Biochemist: Which surface of the target, a PPC domain-containing protein, does this 88-residue minibinder cover?

Target: MEYFSTQQIGRTFVLRLDQGDMILENINELIAKEGIKDAVVISAIGTLDMCVLHMVTTTGYPAVEHFERWENKPLELSSIDGIIADSKPHLHAVVADSEKAYSGHLENGCRVLYLAEIVIMELKSMDLTRVYNDKHILKLISQK

Starting binder: GQKEALYEAMQPPSSDGITSQEEYLQAYIEKLQEALQSPELNEEAKEFLRALIEKLQDKSLSDKEKNKVLEEYIQRMYDDFGVENPNQ

Folding the sequences together gives this model.
Amino acid sequence: MEYFSTQQIGRTFVLRLDQGDMILENINELIAKEGIKDAVVISAIGTLDMCVLHMVTTTGYPAVEHFERWENKPLELSSIDGIIADSKPHLHAVVADSEKAYSGHLENGCRVLYLAEIVIMELKSMDLTRVYNDKHILKLISQK
Amino acid sequence: GQKEALYEAMQPPSSDGITSQEEYLQAYIEKLQEALQSPELNEEAKEFLRALIEKLQDKSLSDKEKNKVLEEYIQRMYDDFGVENPNQ
């Protein structure tokens, strides 16, 4: 176990996405425009009509992954959670239709159906990044 | 060495920019095809990779069946080619 701490938070952004906007692509655009380095997504909700998530299907090394894609399907966006480190997001989402919930690693290709609202909070003095270990797992570290 | 080259060839491709299972499997195939050019792999290892590539290109297999093939070939890499399993 390893942990990193800060006593300082930075700016908080409320991102409003409109019909046809792309979720992860717009998060990356905000990161680039505002120079966000280290941050956390603390809330995200909305509706989608396209979604791409990936998830692991095995317990061995390396992991075997699966990419699931929904097109022209109404989905509720119930959460996005995760960390932006070194300006690179690692985010997971929960989406649902009227029968099931689905969750996984958030990918490009998620499109807003009606609206989405996302809250992102900067973490100052963290100096985070991610590096591969001996097992090819991308691990969070602090460069500080 | 040959064991490290085979281990690296069997690692998943970068997922950057991938938005479908078909794209992911194609990226895996391309990485494996590049490994066939390695001077560090012997003919037995190259035949192993060619067999994997053939299965991943088999349109009669579903995406779930292809993922199972990947899992099986990863295990055979450890069992048959003496590659050290980091999960042991």

Structural biologist: Mainly the target's Thr57 to Val64 loop and the following strand, including Glu65 and Phe67. All structures and binding effects here are computed, not measured.

Biochemist: What do the binder mutations tyrosine 28 to arginine and glutamate 71 to lysine do?

Structural biologist: Computed binding goes up, and both are kept. Unlike the tyrosine, Arg28 hydrogen-bonds to the target's Ala63 backbone. Lys71 retains packing against target Thr58, adds Val64 and hydrogen-bonds to Thr57. Either long side chain may help by reaching this loop.

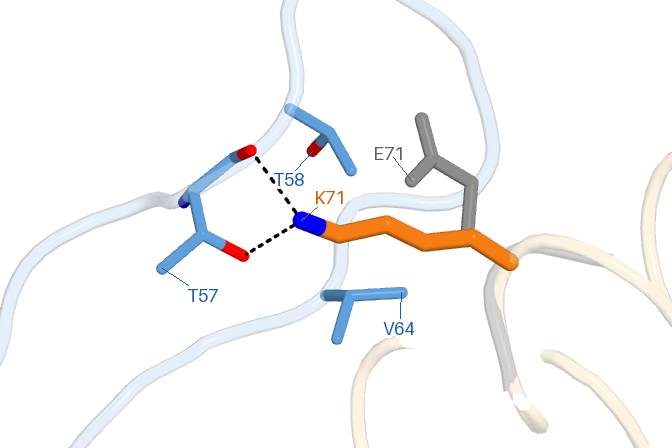
Glutamate 71 (gray) to lysine (orange), with target Thr57, Thr58 and Val64 (blue). In every panel, a dashed line is a polar contact in that particular model; a bond that most other predictions lack is treated as absent in the text.

Biochemist: From there, tyrosine 24 to lysine and isoleucine 74 to valine?

Structural biologist: The calculation strongly disfavors this mutant and cannot place it reliably. Tyr24 normally lies against target Glu65 and Phe67, and Ile74 against Pro62, so lost nonpolar packing is a plausible cause.

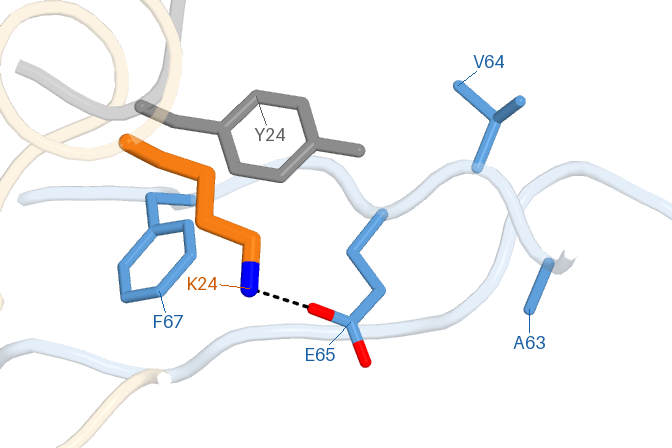
Tyrosine 24 to lysine, with target Glu65 and Phe67.

Biochemist: Glutamine 11 to asparagine and lysine 71 to leucine?

Structural biologist: Computed binding holds about level, and neither is kept. Asn11 retains target His136 but loses Pro62. Leu71 still touches target Thr58 and Val64 without bonding to Thr57, suggesting those hydrogen bonds are dispensable.

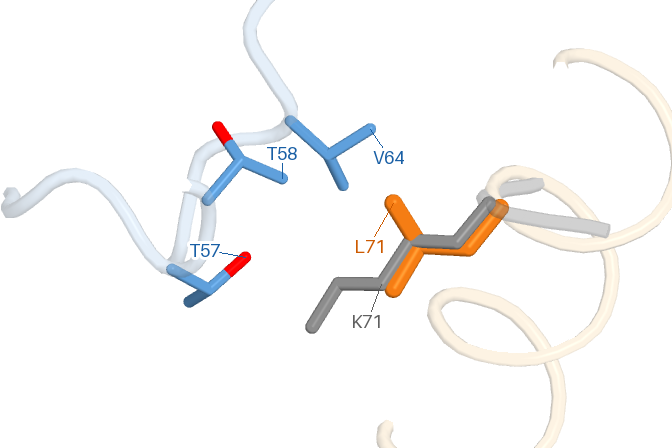
Lysine 71 to leucine, with target Thr57, Thr58 and Val64.

Biochemist: Glutamate 8 to tyrosine with isoleucine 74 to tyrosine?

Structural biologist: Computed binding drops sharply, leaving no dependable model of the complex. Glu8 only grazes target His136, whereas Ile74 sits against Pro62, where an aromatic ring may be too bulky.

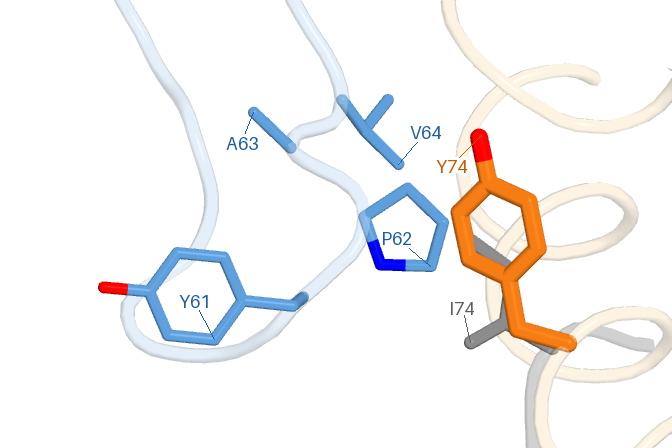
Isoleucine 74 to tyrosine, with target Tyr61 through Val64.

Biochemist: What about isoleucine 18 to threonine and isoleucine 74 to alanine?

Structural biologist: The calculation disfavors them. Thr18 still meets target Phe67 and Ala74 still meets Pro62, but both offer less nonpolar surface. Binder Tyr7 and Gln11 also lose Pro62, suggesting looser packing around it.

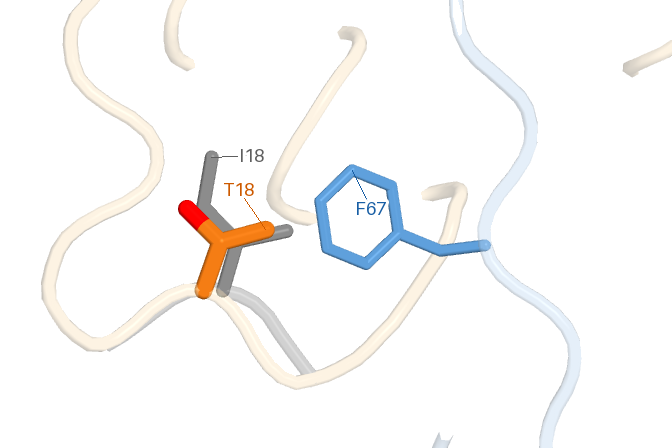
Isoleucine 18 to threonine, with target Phe67.

Biochemist: Serine 20 to tyrosine, asparagine 67 to serine and asparagine 87 to leucine?

Structural biologist: Computed binding goes far down. Tyr20 gains contacts with the target's Arg69 and Glu71, but the binder's asparagines no longer bond to the target backbone, 67 at Glu65 and 87 at Tyr61. Those losses may outweigh the gains.

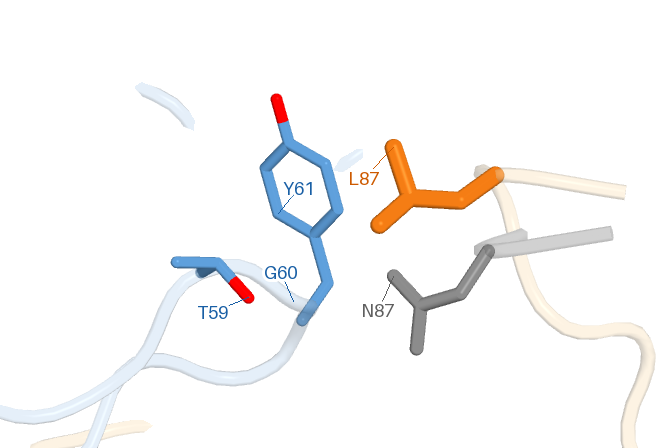
Asparagine 87 to leucine, with target Gly60 and Tyr61.

Biochemist: Arginine 28 to alanine and leucine 70 to glycine?

Structural biologist: This mutant is heavily disfavored by the calculation. Position 28 loses its bond to target Ala63, position 70 its packing against Val64, and binder Asn67 shifts from target Glu65 to Thr57. Glycine may also destabilize the binder's fourth helix.

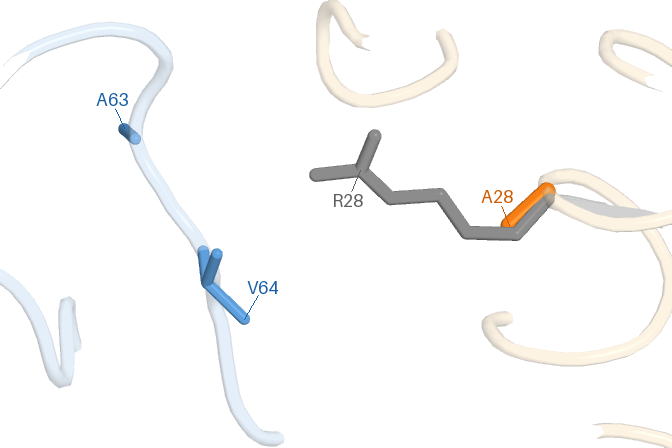
Arginine 28 to alanine, with target Ala63 and Val64.

Biochemist: And tyrosine 24 to phenylalanine with proline 86 to tyrosine?

Structural biologist: Computed binding goes down. Both positions keep their packing partners, but Phe24 lacks the hydroxyl that bonds to the target's Glu65 backbone, and binder Asn67 loses its bond there too. That could explain the decline.

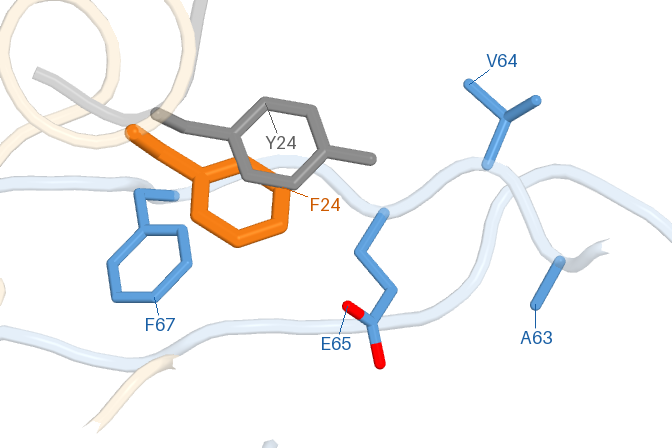
Tyrosine 24 to phenylalanine, with target Glu65 and Phe67.

Biochemist: Glutamine 57 to lysine and tyrosine 78 to phenylalanine?

Structural biologist: The calculation favors this mutant, making it the best design so far. The contacts don't explain why: binder position 57 has no stable target contact either way, and Phe78 gives up a hydrogen bond to the target's Tyr61 backbone.

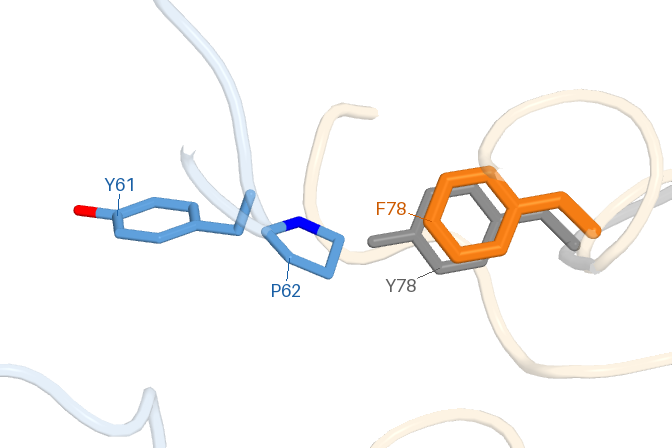
Tyrosine 78 to phenylalanine, with target Tyr61 and Pro62.

Biochemist: Serine 15 to threonine, arginine 28 to tryptophan and leucine 70 to isoleucine?

Structural biologist: Computed binding falls steeply, and the binder's placement becomes uncertain. Ser15 only brushes the target, so likelier causes are losing arginine's reach to target Ala63 or reshaping the side chain against Val64.

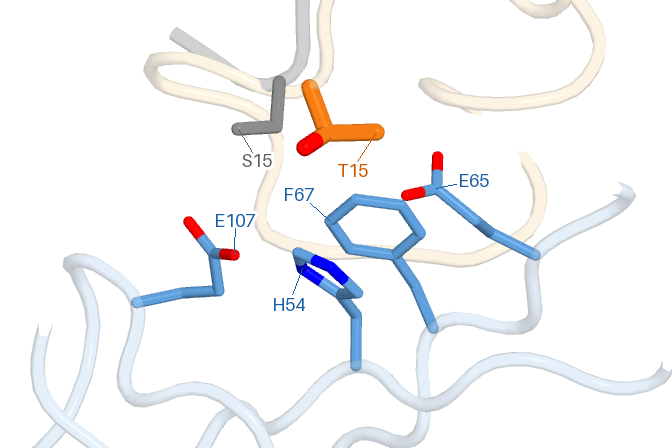
Serine 15 to threonine, overlaid on the earlier pose, with target His54, Phe67 and Glu107.

Biochemist: Methionine 10 to tyrosine and asparagine 87 to lysine?

Structural biologist: The pair is disfavored by the calculation. Position 10 skims target Pro62 either way. Lys87 bonds to target Thr59 but gives up Gly60 and the Tyr61 backbone, which a short amide may fit better.

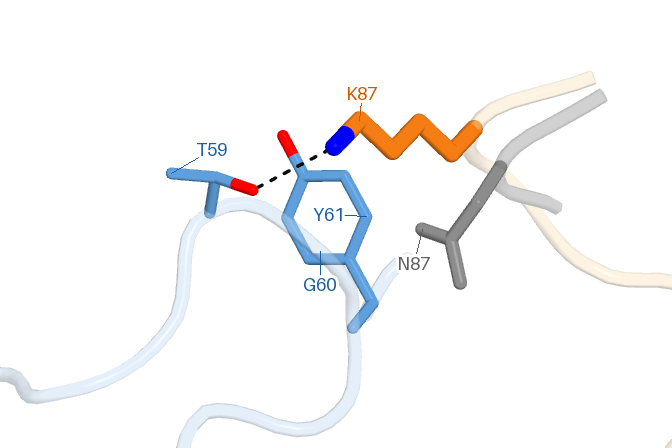
Asparagine 87 to lysine, with target Thr59, Gly60 and Tyr61.

Biochemist: How about leucine 70 to arginine and lysine 71 to phenylalanine?

Structural biologist: Computed binding plunges, with no trustworthy bound structure. Arginine puts a charge where leucine meets the target's nonpolar Val64, probably a costly exchange, though phenylalanine might also crowd the loop around Thr58.

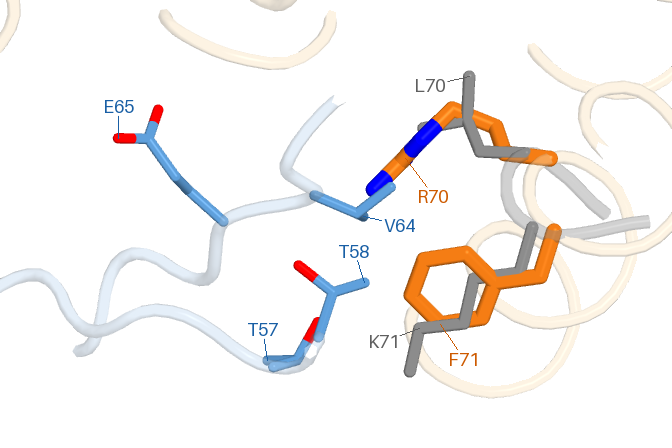
Leucine 70 to arginine and lysine 71 to phenylalanine, overlaid on the earlier pose, with target Thr58 and Val64.

Biochemist: Methionine 10 to isoleucine and arginine 28 to phenylalanine?

Structural biologist: The calculation strongly disfavors them and finds no convincing placement. Met10 is peripheral, while phenylalanine cannot replace arginine's hydrogen bond to target Ala63. That hints at Arg28, although these mutants don't isolate it.

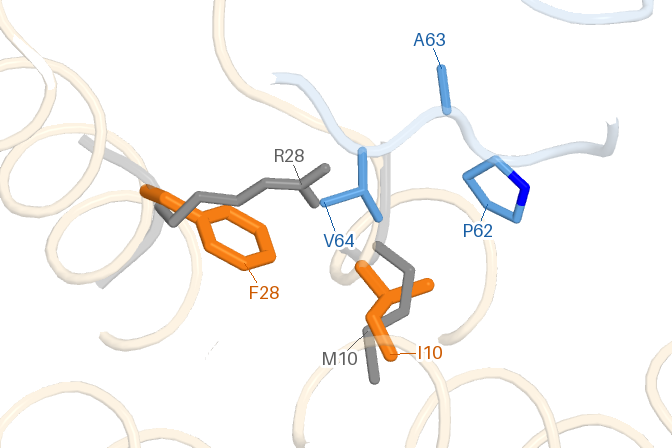
Methionine 10 to isoleucine and arginine 28 to phenylalanine, overlaid on the earlier pose, with target Pro62 and Ala63.

Biochemist: Leucine 25 to tyrosine, lysine 71 to glutamate and glutamine 75 to glutamate?

Structural biologist: Computed binding rises, and all three carry forward. Positions 25 and 75 make no lasting target contact, and the restored Glu71 keeps only target Thr58. The benefit may be indirect: binder Pro12 now meets target Glu65, Ser15 meets Phe67, and Gln21 trades a hydrogen bond with His66 for one with the Glu65 backbone.

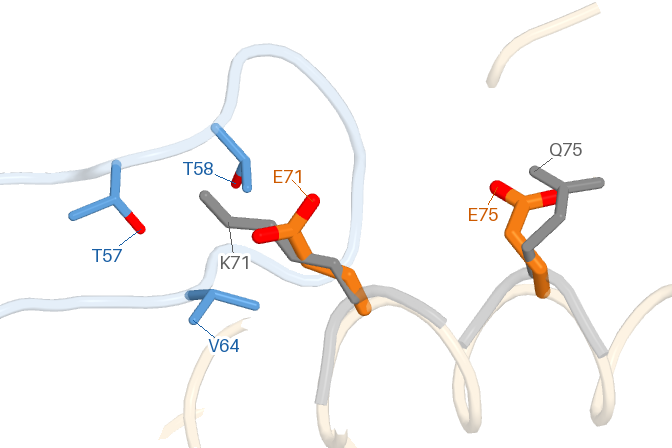
Lysine 71 to glutamate and glutamine 75 to glutamate, with target Thr57, Thr58 and Val64.

Biochemist: Asparagine 67 to aspartate and leucine 70 to methionine?

Structural biologist: There is a large fall in computed binding. Met70 still touches target Val64, but binder Asp67 and Gln21 bond to target His66 instead of the Glu65 backbone. Aspartate lacks asparagine's hydrogen-bond donor, which that backbone may need.

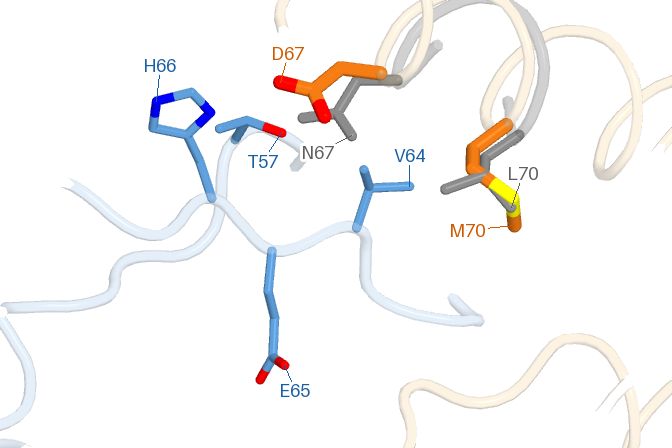
Asparagine 67 to aspartate and leucine 70 to methionine, with target Val64, Glu65 and His66.

Biochemist: Serine 15 to glutamine and isoleucine 18 to valine?

Structural biologist: The calculation disfavors this mutant. Both loop positions still touch target Phe67, and Gln15 adds hydrogen bonds to His54 and Glu65, so the contacts offer no clear explanation. Valine, like threonine earlier, may cover Phe67 less well.

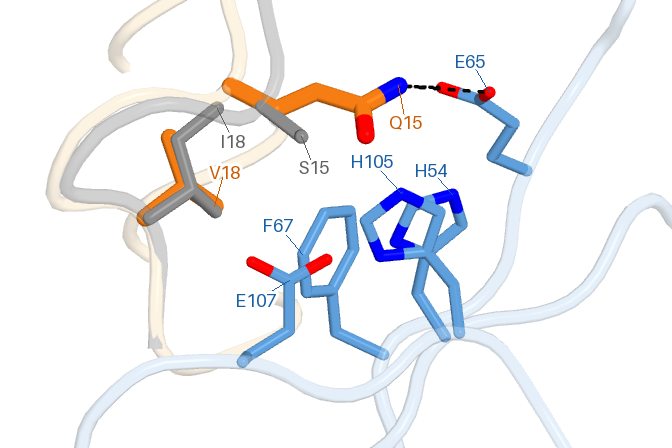
Serine 15 to glutamine and isoleucine 18 to valine, with target His54, Glu65 and Phe67.

Biochemist: Which design is best overall?

Structural biologist: The one carrying leucine 25 to tyrosine, tyrosine 28 to arginine, glutamine 57 to lysine, glutamine 75 to glutamate and tyrosine 78 to phenylalanine. Its computed binding is far above the start, with a confidently predicted interface.

Final binder: GQKEALYEAMQPPSSDGITSQEEYYQARIEKLQEALQSPELNEEAKEFLRALIEKLKDKSLSDKEKNKVLEEYIERMFDDFGVENPNQ

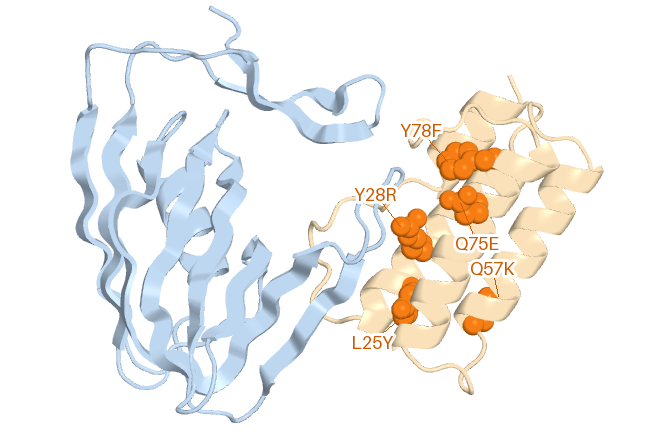
The final complex, with the target pale blue, the binder pale orange and changed side chains as orange spheres.

Biochemist: So what does this target want from a binder?

Structural biologist: The predictions favor hydrogen bonds to its exposed backbone: binder Arg28 to target Ala63, Gln21, Tyr24 and Asn67 to Glu65, and Asn87 to Tyr61. They also favor fitted nonpolar packing, with binder Ile18 and Tyr24 against target Phe67, Leu70 against Val64 and Ile74 against Pro62. Binder position 71 appears tolerant, accepting glutamate, lysine or leucine.

Because the mutations come in groups, individual roles remain inferences. Still, the predictions argue against removing the binder's hydrogen-bond donors at 24, 28, 67 or 87, shrinking Ile18, resizing Ile74 or replacing Leu70.